Researcher: A surface that mixes greasy side chains with charged ones poses a chemical problem: a binder has to cover the former without stranding the latter away from water. Our target is a transferase hexapeptide repeat protein from Saprospira, possibly just one domain of it, and the design is a 92-residue minibinder.

The target sequence is: MQLIIYGCGRFAAYAAYVFQLDSPYQIVAHCIEQKYLANAKADYPIIPLEELPNSFPPSTTAVFIALGNIKERKRLFHYFKEKGYTLASYCSSKADVWPNLQFGENVFIGEGSDLQPFIQLADNCILFGARLGHHCQIQAHTLLSGCTLAGNVTVGQGSFLGLQSAVQQNVQIGQYNIIGMGAIISQDTPDYAIYQAAPSQKRNLHSSKLKGFL

The starting binder is: GEDEEEIEDLIEDIWGILWLVWELFFVPGEDQEDAFKEIIEKLEDFLKNHKEGKLLYDLLQSNFDLDDTDEFGISEETKKKFKEVLEKLKNQ

Predicted starting complex, target first:
């Protein structure tokens, strides 16, 4: 089946690469709105969104929306669904997953992810190197970037979990949370919460002065 | 309510910028100049539309090393603009 990658950014180029080599899809073009076309660059042809149905109809073509911005991913997800397009998902052959994994449309499970059994991922979820315990439920439009979830964690829609963040067993993360790098979450969170780990402090001690270190 | 919509817009704009900076640091690419120009534009837009510049600055600084731009091979003009917009965020 033919595949269009929506977007021309770095993630779009990366997605085109892994879909072509590690999926049943054949990449045929990138797609962006006409107003962005002049400065767009890609290794495949670039089709304006306004012309897409004429060149690549829904009956023969799937789409993957390779954008990070939640508002734009949601808008385009609904746009393509209304036009009748299939929204492709990617599960890397280099991710550790189980056959009972359930995931929606426009999901991206990148290499190095490690998912225990009985996990559910809703539409538009993006996982980069995430470790998820059993029975986790990840709601739509969520980005899991190098985080670790214990078992039976729920993550509300539109949330971002940053590098090396960790969530305790049975915790429910609210909607539209931003959980920053290194944050440790041990209790349920309200919607729209922001968590940031305390920054490490540089000691007033030069490492070359430590006996035996250097 | 209206307050929830303002918070949702703020979070989505923060996420969008976090994504672009994350993409710059973790997704391989050769055209660093264009990536930085896009980030600068989004940071300038954020400063126009939101009062939470300091919050965004702290999130970016805690997640990325934004003070060392020499490794990216971008023009001196772009480095200067980037430092200027970061300073505006910090002081908002």
């Amino acid at each position: 089946m033919q595949l269009i990658i929506y977007g021309c950014g770095r993630f779009a180029a990366y997605a085109a690469y892994v879909f072509q080599l590690d999926s049943p899809y054949q990449i045929v073009a990138h797609c962006i709105e006409q107003k962005y076309l002049a400065n767009a660059k890609a290794d495949y042809p670039i089709i304006p969104l306004e012309e897409l149905p004429n060149s690549f109809p829904p009956s023969t073509t799937a789409v993957f929306i390779a954008l990070g911005n939640i508002k734009e991913r949601k808008r385009l997800f609904h746009y393509f669904k209304e036009k009748g397009y299939t929204l492709a998902s990617y599960c890397s052959s280099k991710a550790d997953v189980w056959p009972n994994l359930q995931f929606g449309e426009n999901v991206f499970i990148g290499e190095g992810s490690d998912l225990q059994p009985f996990i559910q991922l809703a539409d538009n979820c993006i996982l980069f190197g995430a470790r998820l315990g059993h029975h986790c439920q990840i709601q739509a439009h969520t980005l899991l970037s190098g985080c670790t979830l214990a078992g039976n964690v729920t993550v509300g829609q539109g949330s971002f979990l940053g590098l090396q963040s960790a969530v305790q067993q049975n915790v429910q993360i609210g909607q539209y949370n931003i959980i920053g790098m290194g944050a440790i979450i041990s209790q349920d969170t309200p919607d729209y919460a922001i968590y940031q780990a305390a920054p490490s402090q540089k000691r007033n001690l030069h490492s070359s002065k430590l006996k035996g270190f250097l | 309510g209206e307050d929830e919509e303002e918070i949702e817009d703020l979070i989505e704009d923060i996420w969008g910028i976090l994504w672009l900076v994350w993409e710059l640091f973790f997704v391989p690419g050769e055209d660093q100049e264009d990536a930085f120009k896009e980030i600068i534009e989004k940071l300038e837009d954020f400063l126009k539309n939101h009062k939470e510049g300091k919050l965004l600055y702290d999130l970016l600084q805690s997640n990325f090393d934004l003070d060392d731009t020499d490794e990216f091979g971008i023009s001196e003009e772009t480095k200067k603009k980037f430092k200027e917009v970061l300073e505006k965020l910090k002081n908002q």

How do the two meet?

Modeller: The structures and outcomes here all come from computer prediction, and none is measured. The binder's first helix lays Ile11, Trp15, Leu18, Trp19 and Trp22 across a hydrophobic surface that includes the target's Ile178, Phe160, Leu143 and Phe128. Polar binder residues meet the target's Arg10 and Lys71, while the third helix reaches its Ile194 and Met181. This design is our first baseline.

Researcher: The first trial is Trp15→Leu, in the binder's first helix. What happens?

Modeller: The predicted effect is neutral, so the baseline stays. Tryptophan lies against the target's Gly68, Ile70, Leu143 and Phe160. Leucine keeps Ile70 and Phe160 and adds Ile178, while binder Leu55 finds target Ile194. In this setting, the new hydrophobic contacts may make up for the lost ring.

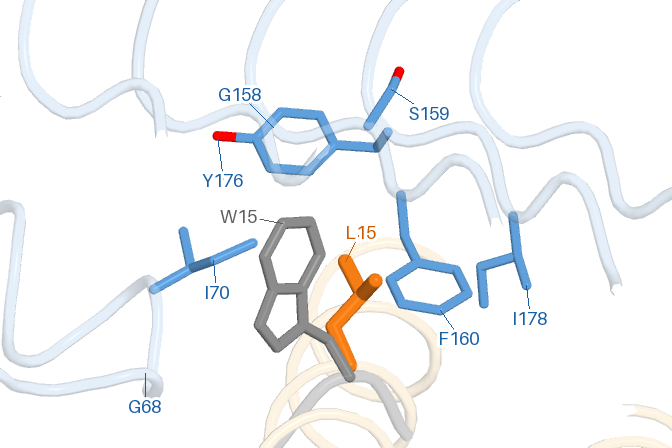
Binder Trp15→Leu near target Ile70, Phe160 and Ile178, with the old side chain gray, the new one orange and target residues blue. Here and below, any dashes link polar atoms that lie close in one sampled model; the text counts only contacts that most of the models share.

Researcher: What about Glu4→Asp + Gln32→Ile + Leu59→Gln?

Modeller: The modelled interface deteriorates sharply, and the set is dropped. The binder can no longer be placed reliably. In the baseline, Glu4 has no lasting contact, Gln32 in the second helix hydrogen-bonds to target Arg10, and Leu59 in the third rests against target Ile194 and Gln196. Removing a hydrogen-bonding group and making a hydrophobic contact polar could both hurt, but their effects cannot be separated.

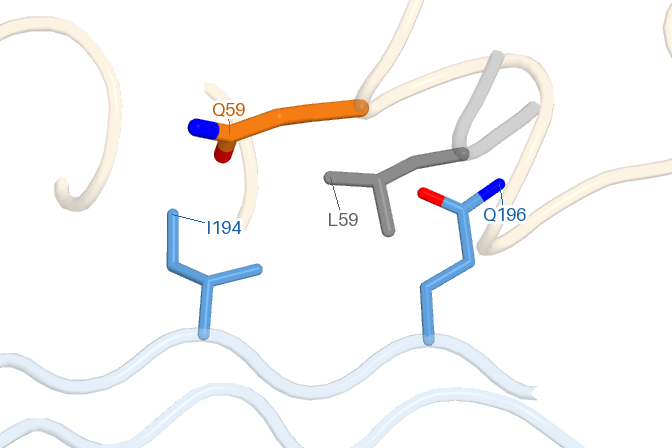
Binder Leu59→Gln, overlaid on the earlier pose, with target Ile194 and Gln196.

Researcher: And Glu4→Lys + Ala35→Ser?

Modeller: The modelled interface holds level, and neither is kept. Lys4 grazes target Tyr192, and Ser35, in the second helix, only brushes target Arg10, as alanine does. Binder Ser62 gains a hydrogen bond to target Gln196, while binder Leu18 and Gln32 lose their holds on target Phe160 and Arg10. The charge reversal is probably tolerated because position 4 is peripheral.

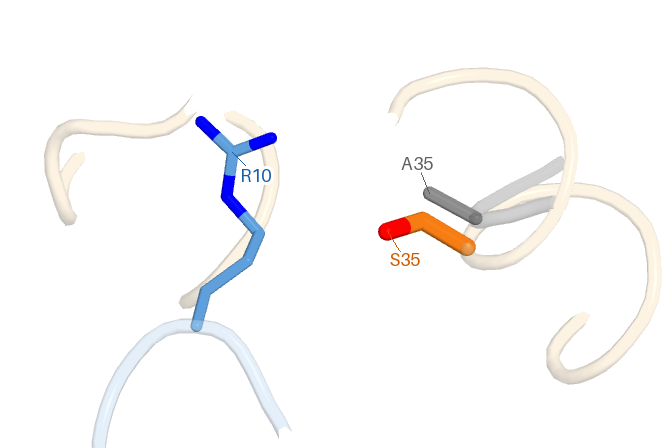
Binder Ala35→Ser beside target Arg10.

Researcher: How does Ala35→Val fare?

Modeller: Its predicted effect is negligible, leaving the baseline in place. The larger valine makes fuller contact with target Arg10, and binder Asn63 picks up target Gly180. Extra contact with a flexible, charged side chain need not bring a benefit.

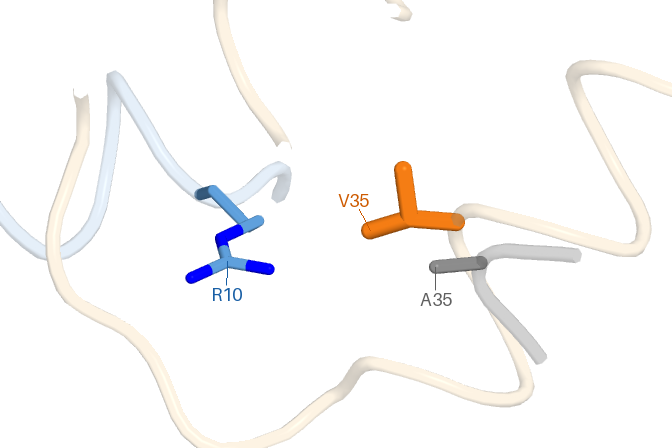
Binder Ala35→Val beside target Arg10.

Researcher: What does Glu4→Gln do?

Modeller: It leaves the modelled interface about as good as before and is not adopted. Glutamine skims target Tyr192, and binder Asn63 again reaches target Gly180. With acid, base and amide faring alike, charge seems to matter little at this end of the helix.

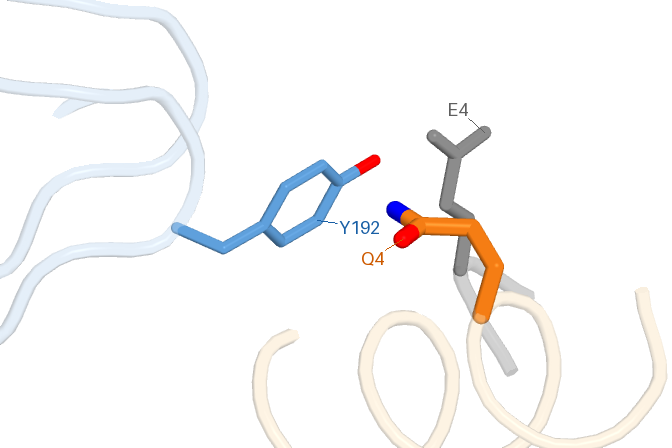
Binder Glu4→Gln near target Tyr192.

Researcher: Take Gly16→Asp + Trp22→Ser, both in the first helix.

Modeller: The modelled interface improves, and this becomes the baseline. Gly16 hardly reaches target Asn69, whereas aspartate lies against it and hydrogen-bonds both to it and to the backbone of target Ile70. Ser22 keeps tryptophan's hydrogen bond to target Ser145 but gives up target Phe128, which binder Phe26 now covers.

Binder Glu23 also trades a hydrogen bond to the backbone of target Arg10 for a salt bridge, while binder Val27 and Gln32 lose their hydrogen bonds to that arginine. A carboxylate suits the hydrogen-bond donors of the target's loop, and a smaller residue may let the helix settle, but either change could account for the gain.

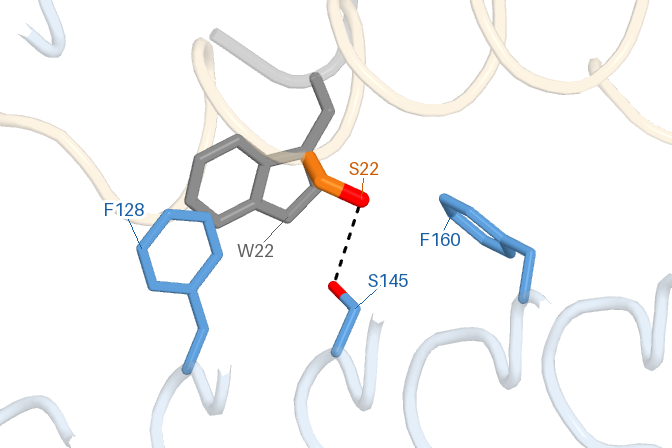
Binder Trp22→Ser with target Phe128, Ser145 and Phe160.

Researcher: What does Trp15→Leu do on this baseline?

Modeller: This time the predicted effect is negative, so tryptophan stays. Here it hydrogen-bonds to the backbone of target Gly68 and spreads over Ile70, Thr142, Leu143, Gly158, Ser159 and Phe160. Leucine reaches just Ile70, Phe160 and Ile178, and its side chain cannot donate a hydrogen bond. The binder's links from Ser22 to target Ser145 and from Glu23 to target Arg10 also go, though others form, including a salt bridge from binder Asp13 to target Lys71. The same change probably costs more now because the tryptophan is doing more.

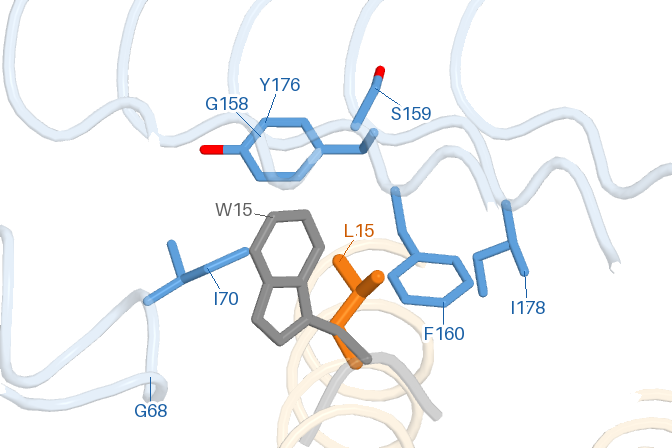
Binder Trp15→Leu among target Gly68, Ile70, Gly158, Ser159 and Phe160.

Researcher: And Trp19→Leu, one helical turn along?

Modeller: The predicted effect is strongly negative, and the baseline is unchanged. Trp19 sits among the target's Phe11, Gly68, Ile126, Phe128 and Leu143, while the leucine variant has no dependable docking position. Leucine is hydrophobic too, so greasiness alone appears insufficient. Its branched shape may fit poorly, though the contacts cannot show that.

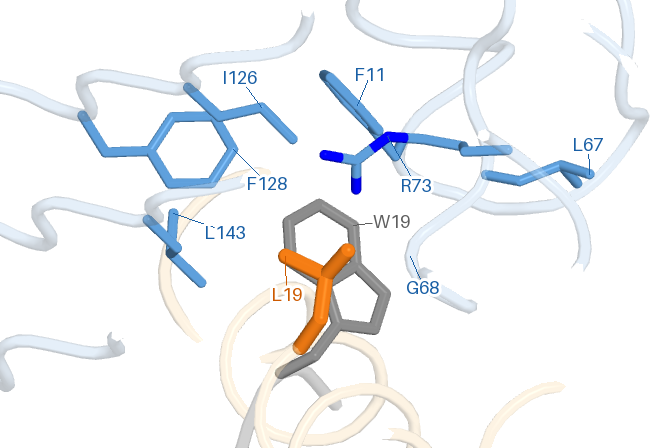
Binder Trp19→Leu among target Phe11, Gly68, Ile126, Phe128 and Leu143.

Researcher: How about Phe26→Asp, at the end of that helix?

Modeller: The modelled interface deteriorates severely, so phenylalanine remains. Its ring lies against the target's Phe128, Ser145 and Leu163, and with aspartate there is no trustworthy pose. The likely reason is that a short, charged group both uncovers this mostly nonpolar patch and is costly to take out of water.

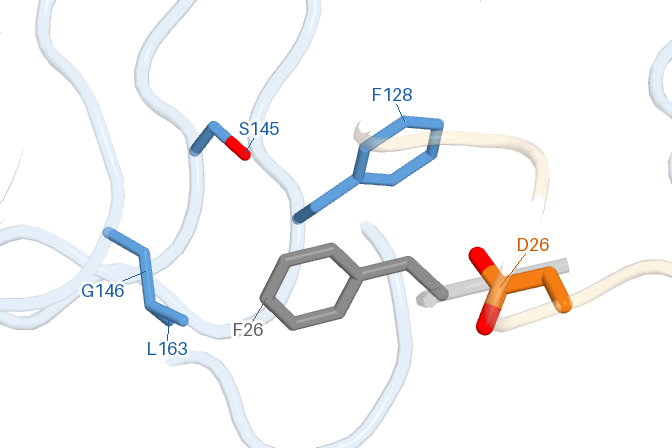
Binder Phe26→Asp, overlaid on the earlier pose, with target Phe128, Ser145, Gly146 and Leu163.

Researcher: What comes of Trp19→Ala + Asp58→Asn + Leu66→Phe?

Modeller: The predicted effect is positive, and all three enter the baseline. Ala19 gives up tryptophan's broad contact and only skims the target's Gly68, Leu143 and Phe160. Position 58, in the third helix, brushes target Gln196 before and after, and loop position 66 has no regular partner either way. Binder Trp15 gains a hydrogen bond to the backbone of target Gly158, while binder Glu23 loses its packing against target Arg10 and its bond to the backbone of target Phe11.

So a large residue at 19 is not essential, at least in this company. Alanine may let the helix settle in a way leucine cannot, but the contacts do not explain the contrast, and the other two changes may contribute.

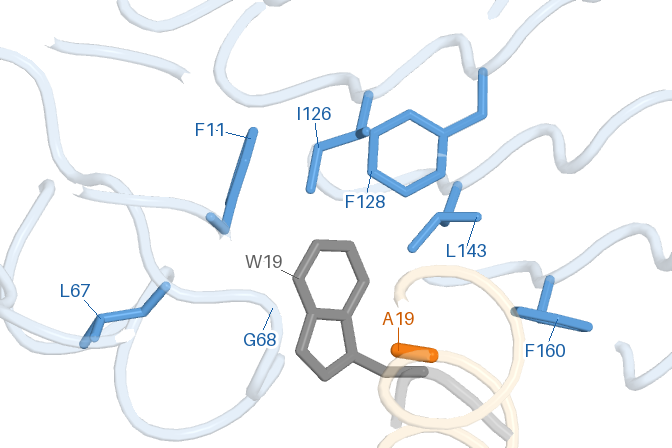
Binder Trp19→Ala with target Phe11, Gly68, Phe128, Leu143 and Phe160.

Researcher: Consider Leu18→Tyr + Gln32→Met + Ser62→Thr.

Modeller: There is a large negative predicted effect, and none is retained. The variant finds no convincing placement. In the baseline, Leu18 leans on target Phe160, Gln32 is out of regular contact, and Ser62 grazes target Met181. A bulky ring with a hydroxyl could crowd the hydrophobic spot at 18, but that is only a suspicion when three residues change together.

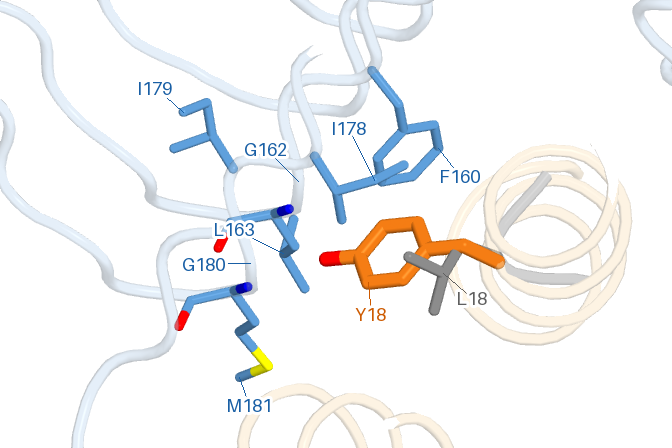
Binder Leu18→Tyr, overlaid on the earlier pose, near target Phe160, Leu163, Ile178 and Met181.

Researcher: And Glu30→Ile, in the loop after the first helix?

Modeller: With this change the modelled interface improves, giving a new baseline. Glutamate has no stable partner, whereas isoleucine lies against target Arg10. Binder Asp34 gains a salt bridge to that arginine and binder Gln61 reaches target Pro199, although binder Val27 lets go of target Arg10, Phe11 and Phe128. Arginine has a hydrocarbon stem as well as a charged tip, so a nonpolar neighbour plus a well-placed acid may serve it better than an acid that never engages.

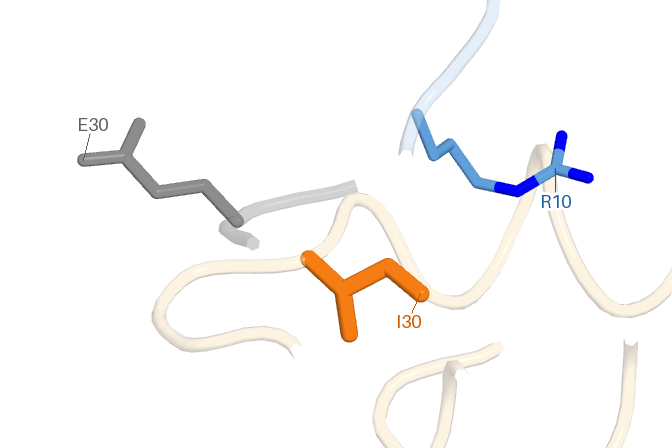
Binder Glu30→Ile, with the old binder overlaid on the new pose, beside target Arg10.

Researcher: What of Leu47→Lys + Asp67→Ile?

Modeller: The predicted effect is essentially nil, and the baseline stands. Neither position, in the second helix and a later loop, holds a contact with the target before or after, which probably explains the tolerance. Binder Gln61 slips off target Pro199 at no evident cost.

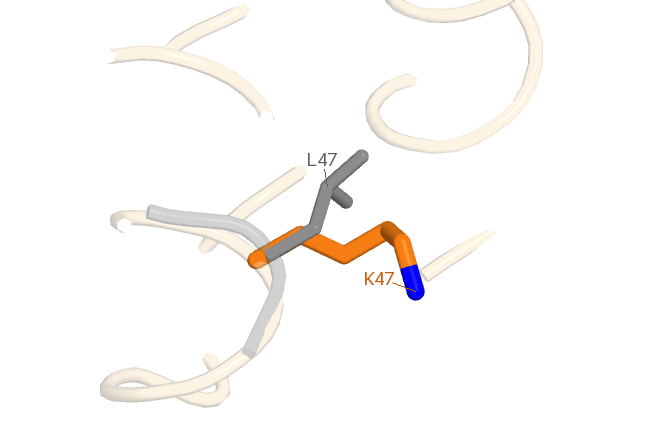
Binder Leu47→Lys, with no target residue near enough to be drawn.

Researcher: Does Asn63→Val, in the third helix, make a difference?

Modeller: The modelled interface neither improves nor deteriorates, so asparagine is kept. Both side chains rest against target Met181. Valine might seem the more natural partner for methionine, but this spot shows no clear preference.

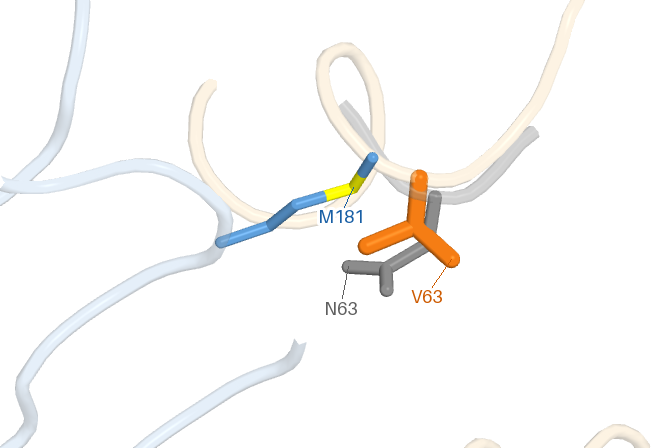
Binder Asn63→Val beside target Met181.

Researcher: How does Val27→Leu + Lys83→Glu turn out?

Modeller: The pair has a neutral predicted effect and is set aside. Val27, in the loop after the first helix, touches target Tyr14, and the longer leucine also reaches target Phe11 and Phe128. Position 83, in the fourth helix, stays clear of the target, and binder Gln61 loses target Pro199. Wider hydrophobic coverage brings no net gain here.

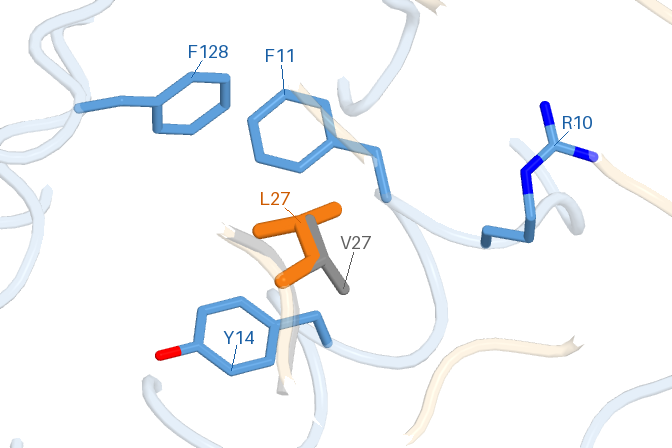
Binder Val27→Leu with target Arg10, Phe11, Tyr14 and Phe128.

Researcher: And Val27→Leu + Asp67→Ile?

Modeller: Again the modelled interface holds steady, and the baseline with it. Leucine adds the same target aromatics, position 67 remains out of contact, and binder Gln61 leaves target Pro199. Valine and leucine look interchangeable at 27.

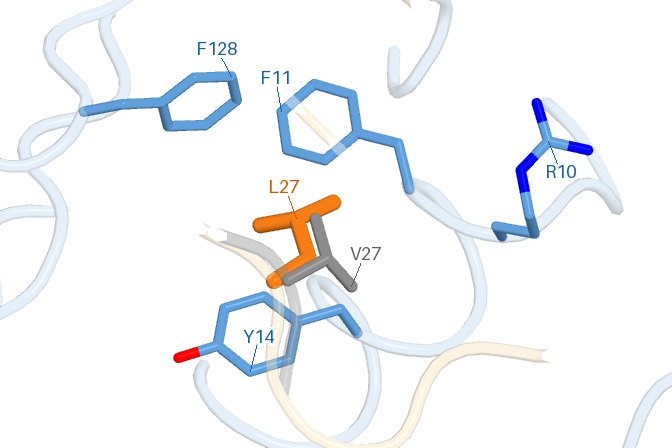
Binder Val27→Leu near target Phe11, Tyr14 and Phe128.

Researcher: What about Val27→Leu + Asp31→Asn + Ser62→Gly?

Modeller: The modelled interface deteriorates greatly, and the set is discarded. The binder shifts position, and none of the three new residues keeps a contact. In the baseline, Val27 meets target Tyr14, loop residue Asp31 brushes target Arg10, and Ser62 rests on target Met181. Binder Glu8 also loses its salt bridge to target Lys74 and its hydrogen bond to target Tyr176. Since Leu27 is tolerated elsewhere, suspicion falls on removing a charge near the arginine, putting a flexible glycine in a helix, or the combination.

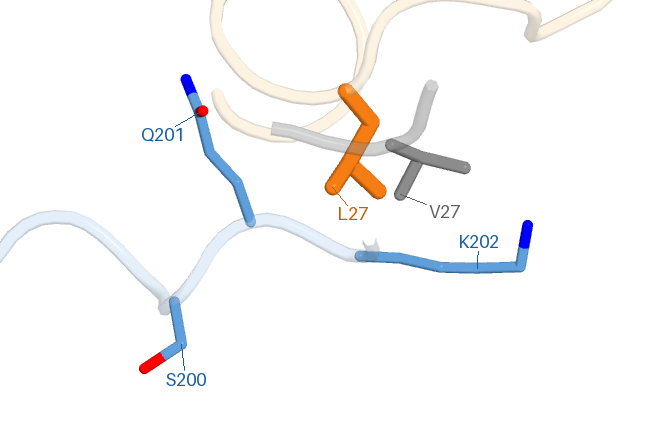
Binder Val27→Leu, with the old binder overlaid on the new pose, near target Ser200, Gln201 and Lys202.

Researcher: And Val27→Leu + Leu47→Lys + Gln61→Met?

Modeller: The predicted effect is heavily negative, so the baseline stays. No credible pose emerges. Beforehand, Val27 touches target Tyr14, Leu47 is off the interface, and Gln61 in the third helix meets target Pro199. Met61 is the only change not already seen in a neutral variant, but it is not isolated here. Other variants lose the Pro199 contact harmlessly, so the contacts leave this result unexplained.

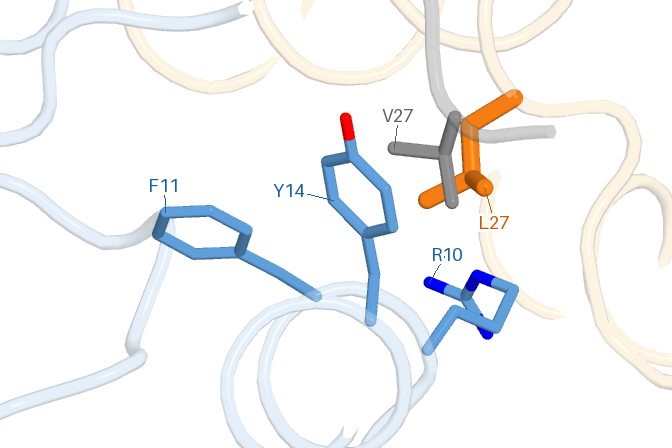
Binder Val27→Leu, overlaid on the earlier pose, with target Arg10, Phe11 and Tyr14.

Researcher: Which design comes out best overall?

Modeller: The one carrying Gly16→Asp + Trp19→Ala + Trp22→Ser + Glu30→Ile + Asp58→Asn + Leu66→Phe. Its modelled interface is far better than the starting one and is predicted with confidence.

Its sequence is: GEDEEEIEDLIEDIWDILALVSELFFVPGIDQEDAFKEIIEKLEDFLKNHKEGKLLYNLLQSNFDFDDTDEFGISEETKKKFKEVLEKLKNQ

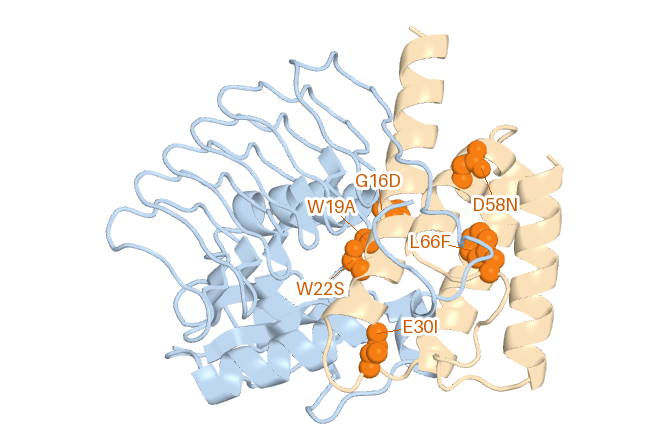
The whole final complex, with the target pale blue, the binder pale orange and side chains that differ from the start as orange spheres.

Researcher: So what does this target want from a binder?

Modeller: The predictions favor a helix with a few well-seated hydrophobic anchors. Binder Trp15 covers target Ile70, Leu143 and Phe160 while hydrogen-bonding to the target's backbone, and binder Phe26 covers target Phe128 and Leu163. Binder Ile11, Ile14, Leu18, Leu55 and Leu59 extend the contact across target Phe160, Ile178 and Ile194. Between the anchors, the best design has a small alanine at 19 and hydrogen-bonding residues at 16 and 22, although each arrives alongside other changes.

Around the edge, the favored arrangement puts binder Glu8, Asp9 and Glu12 against target Lys71 and Lys74. It surrounds target Arg10 with binder Glu23, Asp34 and Glu38, plus the nonpolar Ile30.

The predictions argue against aspartate at binder position 26, leucine at 19, and leucine at 15 once the tryptophan is well seated. Combinations that put glutamine at 59, tyrosine at 18, glycine at 62 or methionine at 61 also call for caution. Little is expected from the alternatives tried at 4, 27, 35 and 63, even where they add contact.